User: The surface this nanobody covers on its target, a DUF5615 family PIN-like protein from Cyanophyceae, mixes greasy patches with charged residues, spread over helices, strands and loops.
Target sequence: MSLRLLIDEDSQAKRLVELLRDAGHDVITAREADLMAKPDSLVLDYARQSGRLVLTKNSNDFNILHRADPNHPGILVVY
Starting nanobody sequence: QVQLQESGGGLVQAGGSLRLSCAASGITSGILLMAWYRQTPGKQRERIAIISNEGKTKYVDSVKGRFTISRDDAKNTMYLQMNSLIPEDTAVYYCNLLRIPGGRLEEFWGRGTQVTVSS

Modelled complex:
Amino acid sequence: MSLRLLIDEDSQAKRLVELLRDAGHDVITAREADLMAKPDSLVLDYARQSGRLVLTKNSNDFNILHRADPNHPGILVVY
Amino acid sequence: QVQLQESGGGLVQAGGSLRLSCAASGITSGILLMAWYRQTPGKQRERIAIISNEGKTKYVDSVKGRFTISRDDAKNTMYLQMNSLIPEDTAVYYCNLLRIPGGRLEEFWGRGTQVTVSS
Repeated sequence: MSLRLLIDEDSQAKRLVELLRDAGHDVITAREADLMAKPDSLVLDYARQSGRLVLTKNSNDFNILHRADPNHPGILVVY
Repeated sequence: QVQLQESGGGLVQAGGSLRLSCAASGITSGILLMAWYRQTPGKQRERIAIISNEGKTKYVDSVKGRFTISRDDAKNTMYLQMNSLIPEDTAVYYCNLLRIPGGRLEEFWGRGTQVTVSS
């Protein structure tokens, strides 16, 4: 399964991005999407509009936003 | 709990071949990709081959055409066929697995297996 991912500010380590891209996943980072220092609500809106899963180390803020509006592809939590 | 076990390493003459295996035990659902890395003393670990859950592969230039990564999903085992080995391929080879069970991204590493290529 090929994923379409938006990797949030906290999780965009170069190795992880390269690993996912090399495996054929469609990855955009928060930096590439001009989302650095933006509220998590805008990050999630971008993910909704672009059909991307959010990959984050900090799921708490995104889970709150998910419960308020679950209409998005999903959130993946980095271990 | 996922555990990765490499096997098939050893001593081989230049020009020879080895086949490495990586058996994944524990929970196998949600596998996103598997990869082979290698490390020589004093250098950082290098990813040399990757295979996605859909079978897409990619190699670094130094092994392209000589090494082949593959998977046997029924056995939850990944392989690295290494042909035309040269002394520069001497390294510890590590198995790597990335999975997403229940929306949690998890990464696992094997303990490594030594490959030594003599001239």
How does the starting design sit there, and how is a mutation judged?

Advisor: In the model, the binder's CDR3 runs beside the target's V77 and Y79, sharing backbone H-bonds through G103 and L105. The binder's L32 and L33, in CDR1, pack against the target's L3, L19, A23 and H25. Charges pair up too: the binder's R47 and K58 with the target's D22, and its E107 with the target's R15. Nothing here is measured: the complexes are predicted structures, and binding effects are inferred from how well their interfaces score.

User: Take L33P + K56R. L33 packs on the target's L19 and A23, and K56, in CDR2, packs on its G24. True or false: the pair makes the binder a weaker binder of the target.

Advisor: True, it is predicted to become much weaker, so L33 and K56 stay. The model no longer places the complex with confidence, so no new contacts can be read. Proline is rigid and may disturb the CDR1 loop, but the pair doesn't separate the two effects.

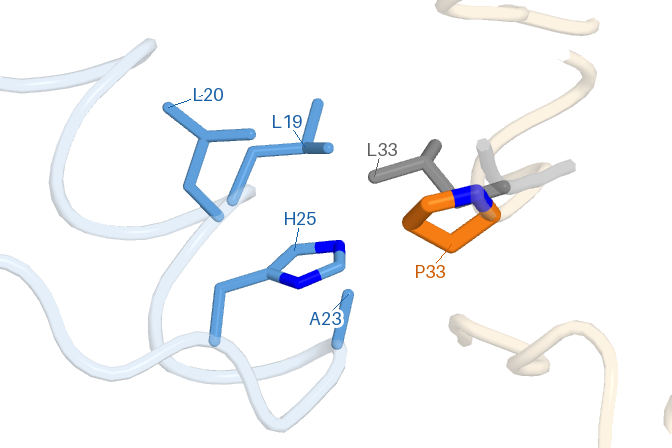
L33P, with the old side chain in gray, the new one in orange and the target's L19, L20, A23 and H25 in blue. Dashes in these pictures mark polar contacts in a single prediction; the text counts only contacts that most of the models share.

User: S52 is a small CDR2 residue resting on the target's A23. Is S52F harmful or helpful?

Advisor: Harmful, apparently, and by a large predicted margin; S52 is kept. F52 has no reliable modelled position. Phenylalanine is far larger than serine, so crowding against the target is a likely reason.

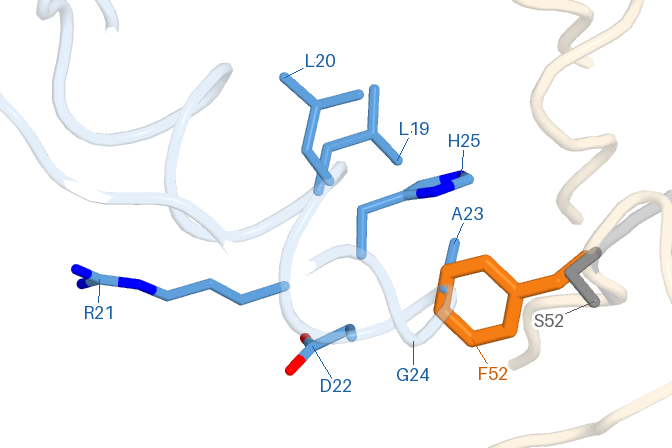
S52F laid onto the earlier design's pose, near the target's D22, A23 and G24.

User: Now CDR3, with G103K + L105F. G103 shares a backbone H-bond with the target's V77. L105 packs on its L16, L55 and V78, and its backbone bonds with V77 and Y79. Would the pair strengthen how the binder grips the target?

Advisor: Yes, the predicted grip is plainly stronger, and K103 and F105 join the current lead. All those backbone H-bonds remain, and F105 now also reaches the target's L20, while K56 loses its contact with G24. The larger aromatic ring probably fills more of the greasy patch, though K103's share is unknown.

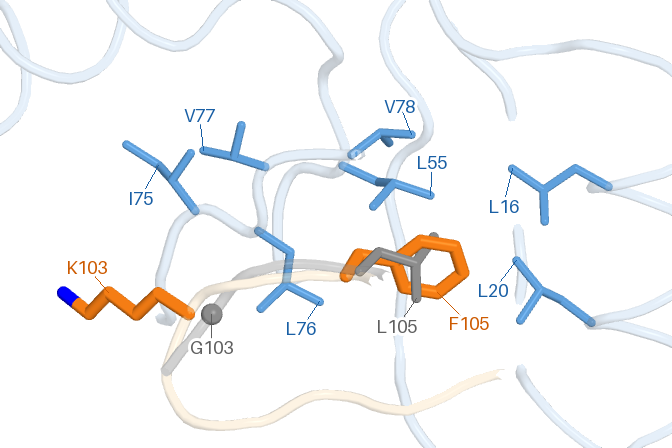
L105F and G103K beside the target's L16, L20, L55, V77 and V78.

User: K58 packs on the target's D22 and forms a salt bridge with it, and E107 does the same job with R15. What happens to affinity for the target when K58F + E107L is introduced?

Advisor: Predicted affinity falls steeply, so both charged residues stay. The model offers no dependable pose. The likely reason is charge: two greasy side chains replace two salt-bridge partners, leaving the target's D22 and R15 without them. Which loss matters more can't be told.

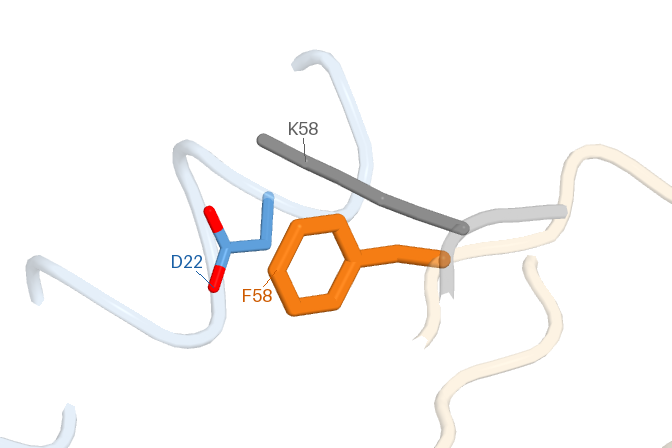
K58F beside the target's D22.

User: F105 sits on the target's L16, L20, L55 and V78, and E107 still pairs with R15. True or false: F105W + E107D makes the binder a weaker binder.

Advisor: True, it is expected to be much weaker, and the current lead is unchanged. Its contacts can't be read with any confidence. Tryptophan may be too bulky for the place phenylalanine fills, but the shortened acid changed at the same time, so this stays a suspicion.

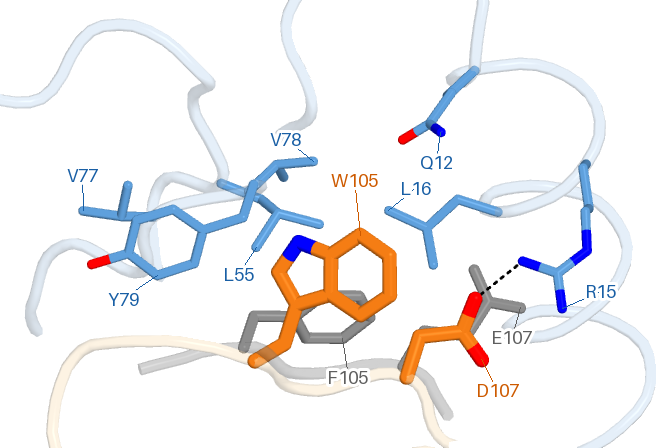
F105W and E107D near the target's R15, L16, L55, V78 and Y79.

User: Back to CDR1, where L33 touches the target's L19 and A23. Is L33V harmful or helpful?

Advisor: Helpful, apparently: the prediction is plainly better, and V33 enters the current lead. V33 keeps both contacts. Elsewhere, K56's side chain now H-bonds to the backbone of the target's D22, and the binder's L98 packs on L16 and L20, while L32 lets go of H25. A smaller greasy side chain may let the neighboring loops settle closer.

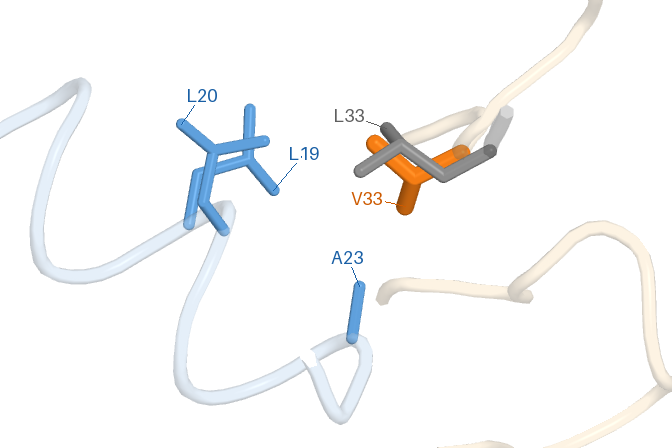
L33V against the target's L19, L20 and A23.

User: R99, in CDR3, has no steady contact with the target. Would R99E strengthen the grip?

Advisor: No, it is predicted to weaken the grip, plainly though not drastically, so R99 stays. E99 touches nothing on the target either. Around it, L98 loses L16, K56 loses its H-bond to D22, and F105 loses its backbone H-bond with Y79, while L32, N53 and I100 pick up contacts. Reversing the charge may disturb the loop, but the contacts don't show how.

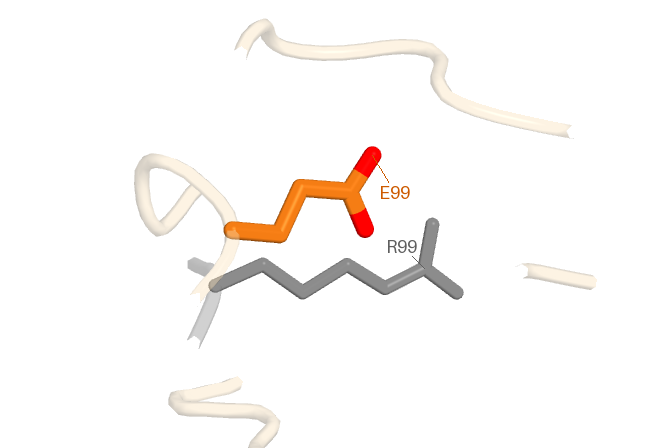
R99E, with no target residue close enough to be drawn.

User: I31 makes no steady contact, while K56's side chain H-bonds to the backbone of the target's D22. What happens to affinity when I31V + K56R is introduced?

Advisor: Predicted affinity holds steady, and the current lead keeps I31 and K56. V31 still touches nothing, and R56 packs on the target's A23 instead of making the H-bond. Both swaps are conservative, one greasy for greasy and one positive for positive, which probably explains the small effect.

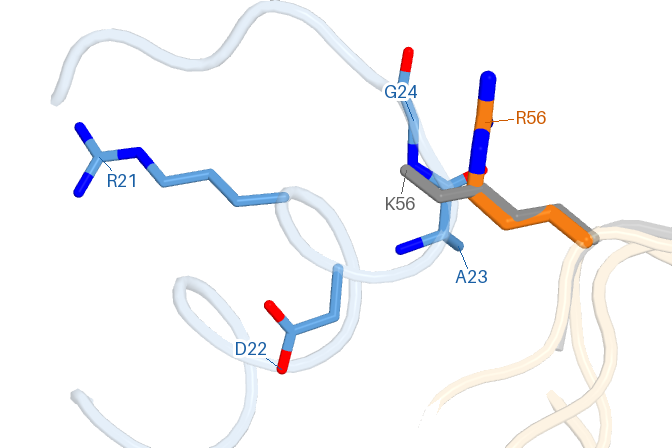
K56R near the target's D22, A23 and G24.

User: L32 packs on the target's L3, and R104 on its Y79. True or false: L32S + R104W makes the binder weaker.

Advisor: True, the computed binding is much weaker, so both old residues remain. S32 has no steady contact, whereas W104 packs on V77 as well as Y79. The K56 H-bond to D22, the L98 contact with L16 and F105's backbone H-bond with Y79 all disappear. Polar serine is a poor stand-in for leucine against L3, but W104 may share the blame.

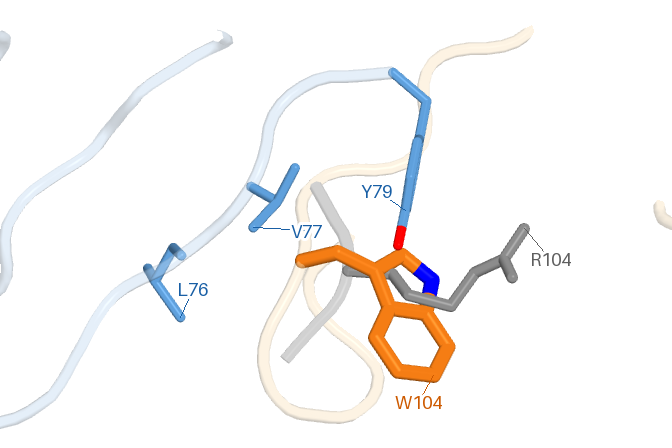
R104W beside the target's L76, V77 and Y79.

User: L98 packs on the target's L16, L19 and L20, and R104 on Y79. Is L98W + R104W harmful or helpful?

Advisor: Harmful, apparently, with a large predicted loss; the current lead stands. The complex can't be modelled confidently. Two bulky rings replace a medium-sized leucine and a charged arginine, so crowding is plausible, but neither mutation is isolated.

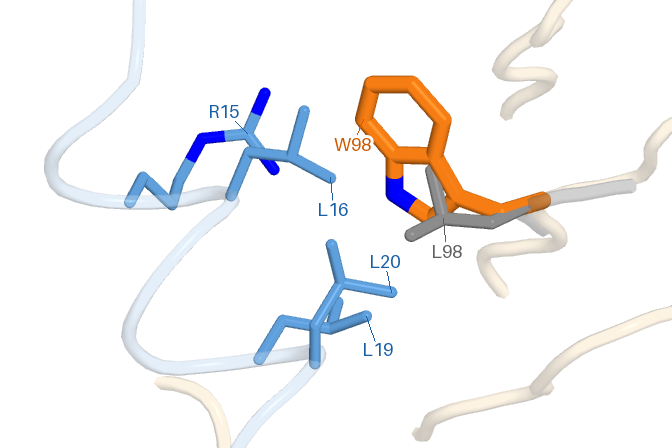
L98W near the target's R15, L16, L19 and L20.

User: G102 only grazes the target's L76, while F105 packs on L16, L20, L55 and V78 and shares backbone H-bonds with V77 and Y79. Would G102N + F105P strengthen the grip?

Advisor: No, it is predicted to weaken it severely, and G102 and F105 are retained. No trustworthy pose emerges. Proline lacks the aromatic ring and is poorly suited to backbone H-bonding, so it is the likelier culprit, though N102 isn't cleared.

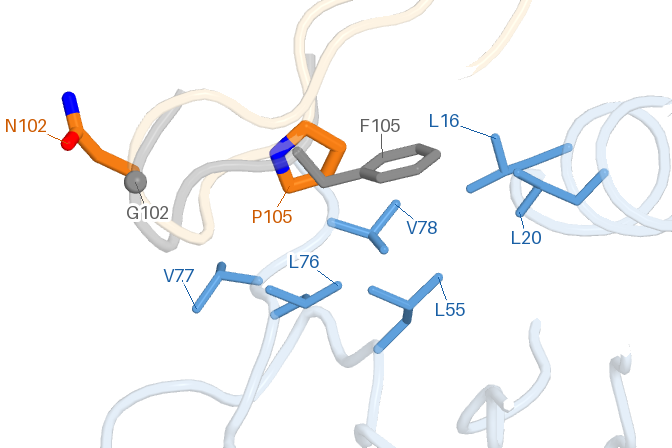
F105P and G102N near the target's L16, L20, L55, L76, V77 and V78.

User: T28 lies in CDR1 without a steady target contact. What happens to affinity when T28I is introduced?

Advisor: Predicted affinity holds steady, so T28 stays. I28 doesn't reach the target either, which fits a swap from polar to greasy that has little effect.

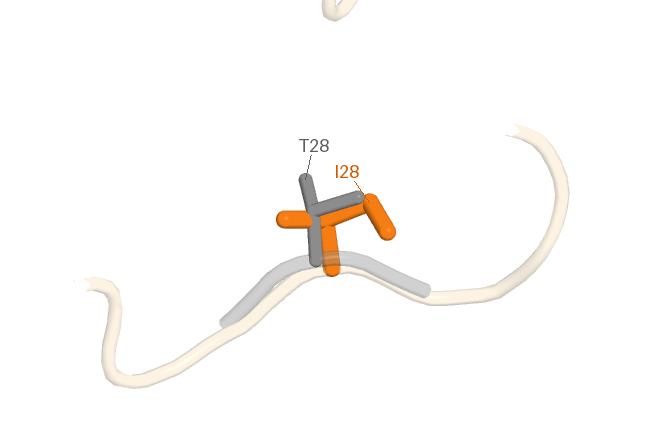
T28I, with no target residue near enough to be drawn.

User: K56 H-bonds to the backbone of the target's D22, and P101, in CDR3, makes no steady contact. True or false: K56R + P101S makes the binder weaker.

Advisor: False, it is predicted to become a plainly stronger binder, and R56 and S101 join the current lead. Yet R56 only brushes D22, and S101 touches nothing, so the contacts don't explain the gain. K56R made no difference alongside I31V, which draws attention to P101S, but its effect alone is unknown.

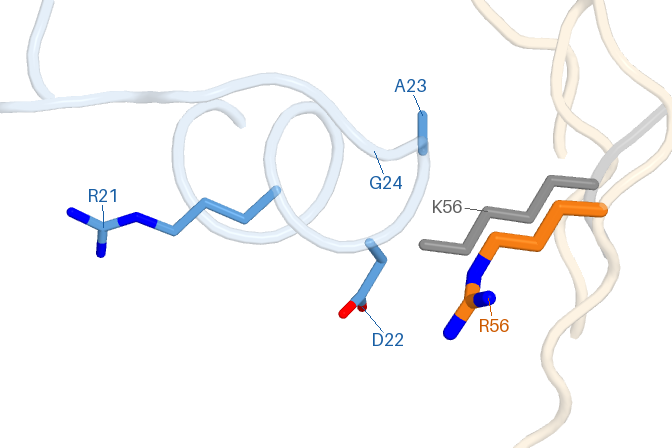
K56R near the target's R21, D22, A23 and G24.

User: Back to R99, still without a steady target contact, but now in the updated lead. Is R99E harmful or helpful here?

Advisor: Harmful, apparently: predicted binding is plainly worse, as it was in the earlier lead, and R99 stays. E99 still touches nothing. R56 gains a contact with the target's G24 and E106 one with Y79, so the contacts again fail to account for the loss.

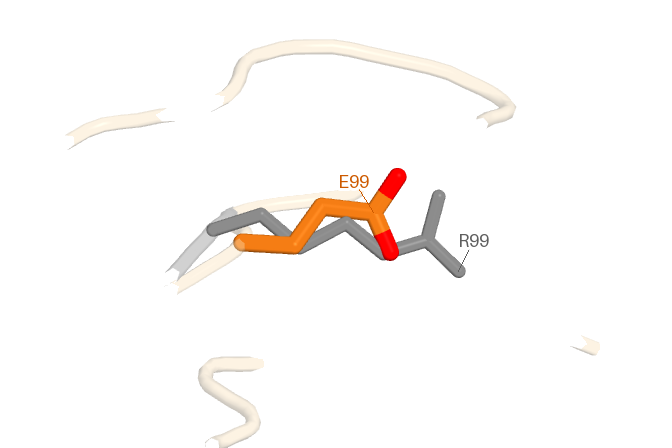
R99E in the updated lead, with no target residue close enough to be drawn.

User: E107 holds its salt bridge with the target's R15. Would E107D alone strengthen the grip?

Advisor: No, predicted binding stays roughly where it was, and E107 is kept. D107 preserves the salt bridge, while the binder's N96 H-bonds to R15 and W109 packs on it. Keeping the negative charge is probably what matters. This also makes W105 the likelier problem in F105W + E107D, though that pair was judged in an earlier lead.

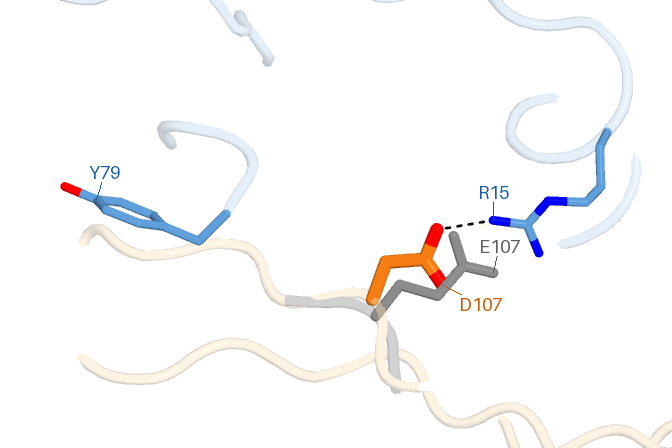
E107D near the target's R15 and Y79.

User: G102 still grazes the target's L76, and F105 keeps its greasy contacts and both backbone H-bonds. What happens to affinity with G102H + F105L?

Advisor: Predicted affinity falls plainly, so G102 and F105 stay. L105 loses the target's L20 and the backbone H-bond with Y79, H102 has no steady contact, and R56 gains G24. Leucine's smaller, non-aromatic side chain probably covers less of the patch, but H102 may contribute.

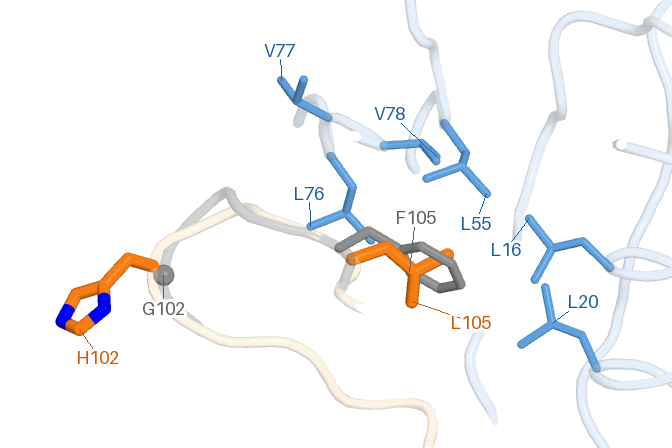
F105L and G102H near the target's L16, L20, L55, L76, V77 and V78.

User: T28 remains clear of the target in this lead too. True or false: T28I makes the binder weaker.

Advisor: False; its predicted binding barely shifts, and T28 is kept. I28 also stays out of contact, so the likely reason is simply distance from the interface.

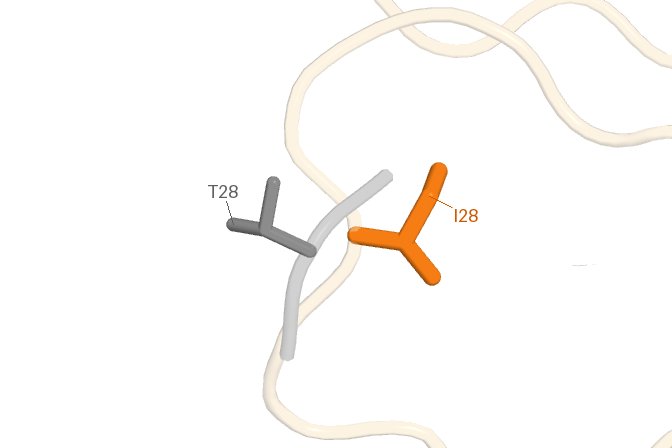
T28I in the updated lead, with no target residue close enough to be drawn.

User: E106 just grazes the target's Y79, and E107 pairs with R15. Is E106D + E107D harmful or helpful?

Advisor: Neither, apparently: the prediction is about the same, and both glutamates stay. D106 still grazes Y79 and D107 keeps the salt bridge. N96 and W109 gain contacts with R15, while I100 loses L76. Both swaps retain their negative charge, which probably limits the effect.

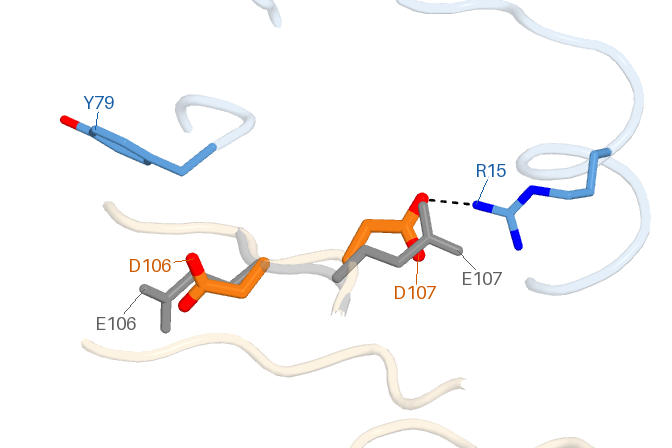
E107D and E106D near the target's R15 and Y79.

User: Which design is best overall?

Advisor: The lead carrying L33V + K56R + P101S + G103K + L105F, predicted to bind far better than the start, with a confidently modelled interface.
Final design: QVQLQESGGGLVQAGGSLRLSCAASGITSGILVMAWYRQTPGKQRERIAIISNEGRTKYVDSVKGRFTISRDDAKNTMYLQMNSLIPEDTAVYYCNLLRISGKRFEEFWGRGTQVTVSS

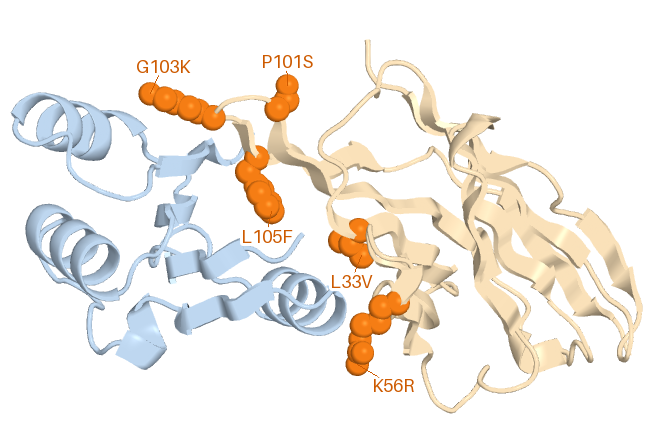
The whole final complex, with the target in pale blue, the binder in pale orange and the changed side chains as orange spheres.

User: So what does this target want from a binder?

Advisor: The predictions favor a greasy CDR3 anchored by phenylalanine at 105, over the target's L16, L20, L55 and V78, with backbone H-bonds to V77 and Y79. Leucine, tryptophan and proline there all fare worse, though always alongside another mutation. Leucine at 98 suits the L16, L19 and L20 patch, and a compact greasy residue, valine, suits position 33.

Charge should match: positive at 47 and 58 facing the target's D22, negative at 107 facing R15, where aspartate serves about as well as glutamate. Position 47 was never varied, and 58 only in a pair.

Avoid bulk at 52, where phenylalanine alone is predicted to be very costly, and glutamate at 99, unfavorable in two leads for reasons the contacts don't reveal. Be wary of tryptophan at 104 and serine at 32, seen only in losing pairs. Position 28 appears indifferent to isoleucine.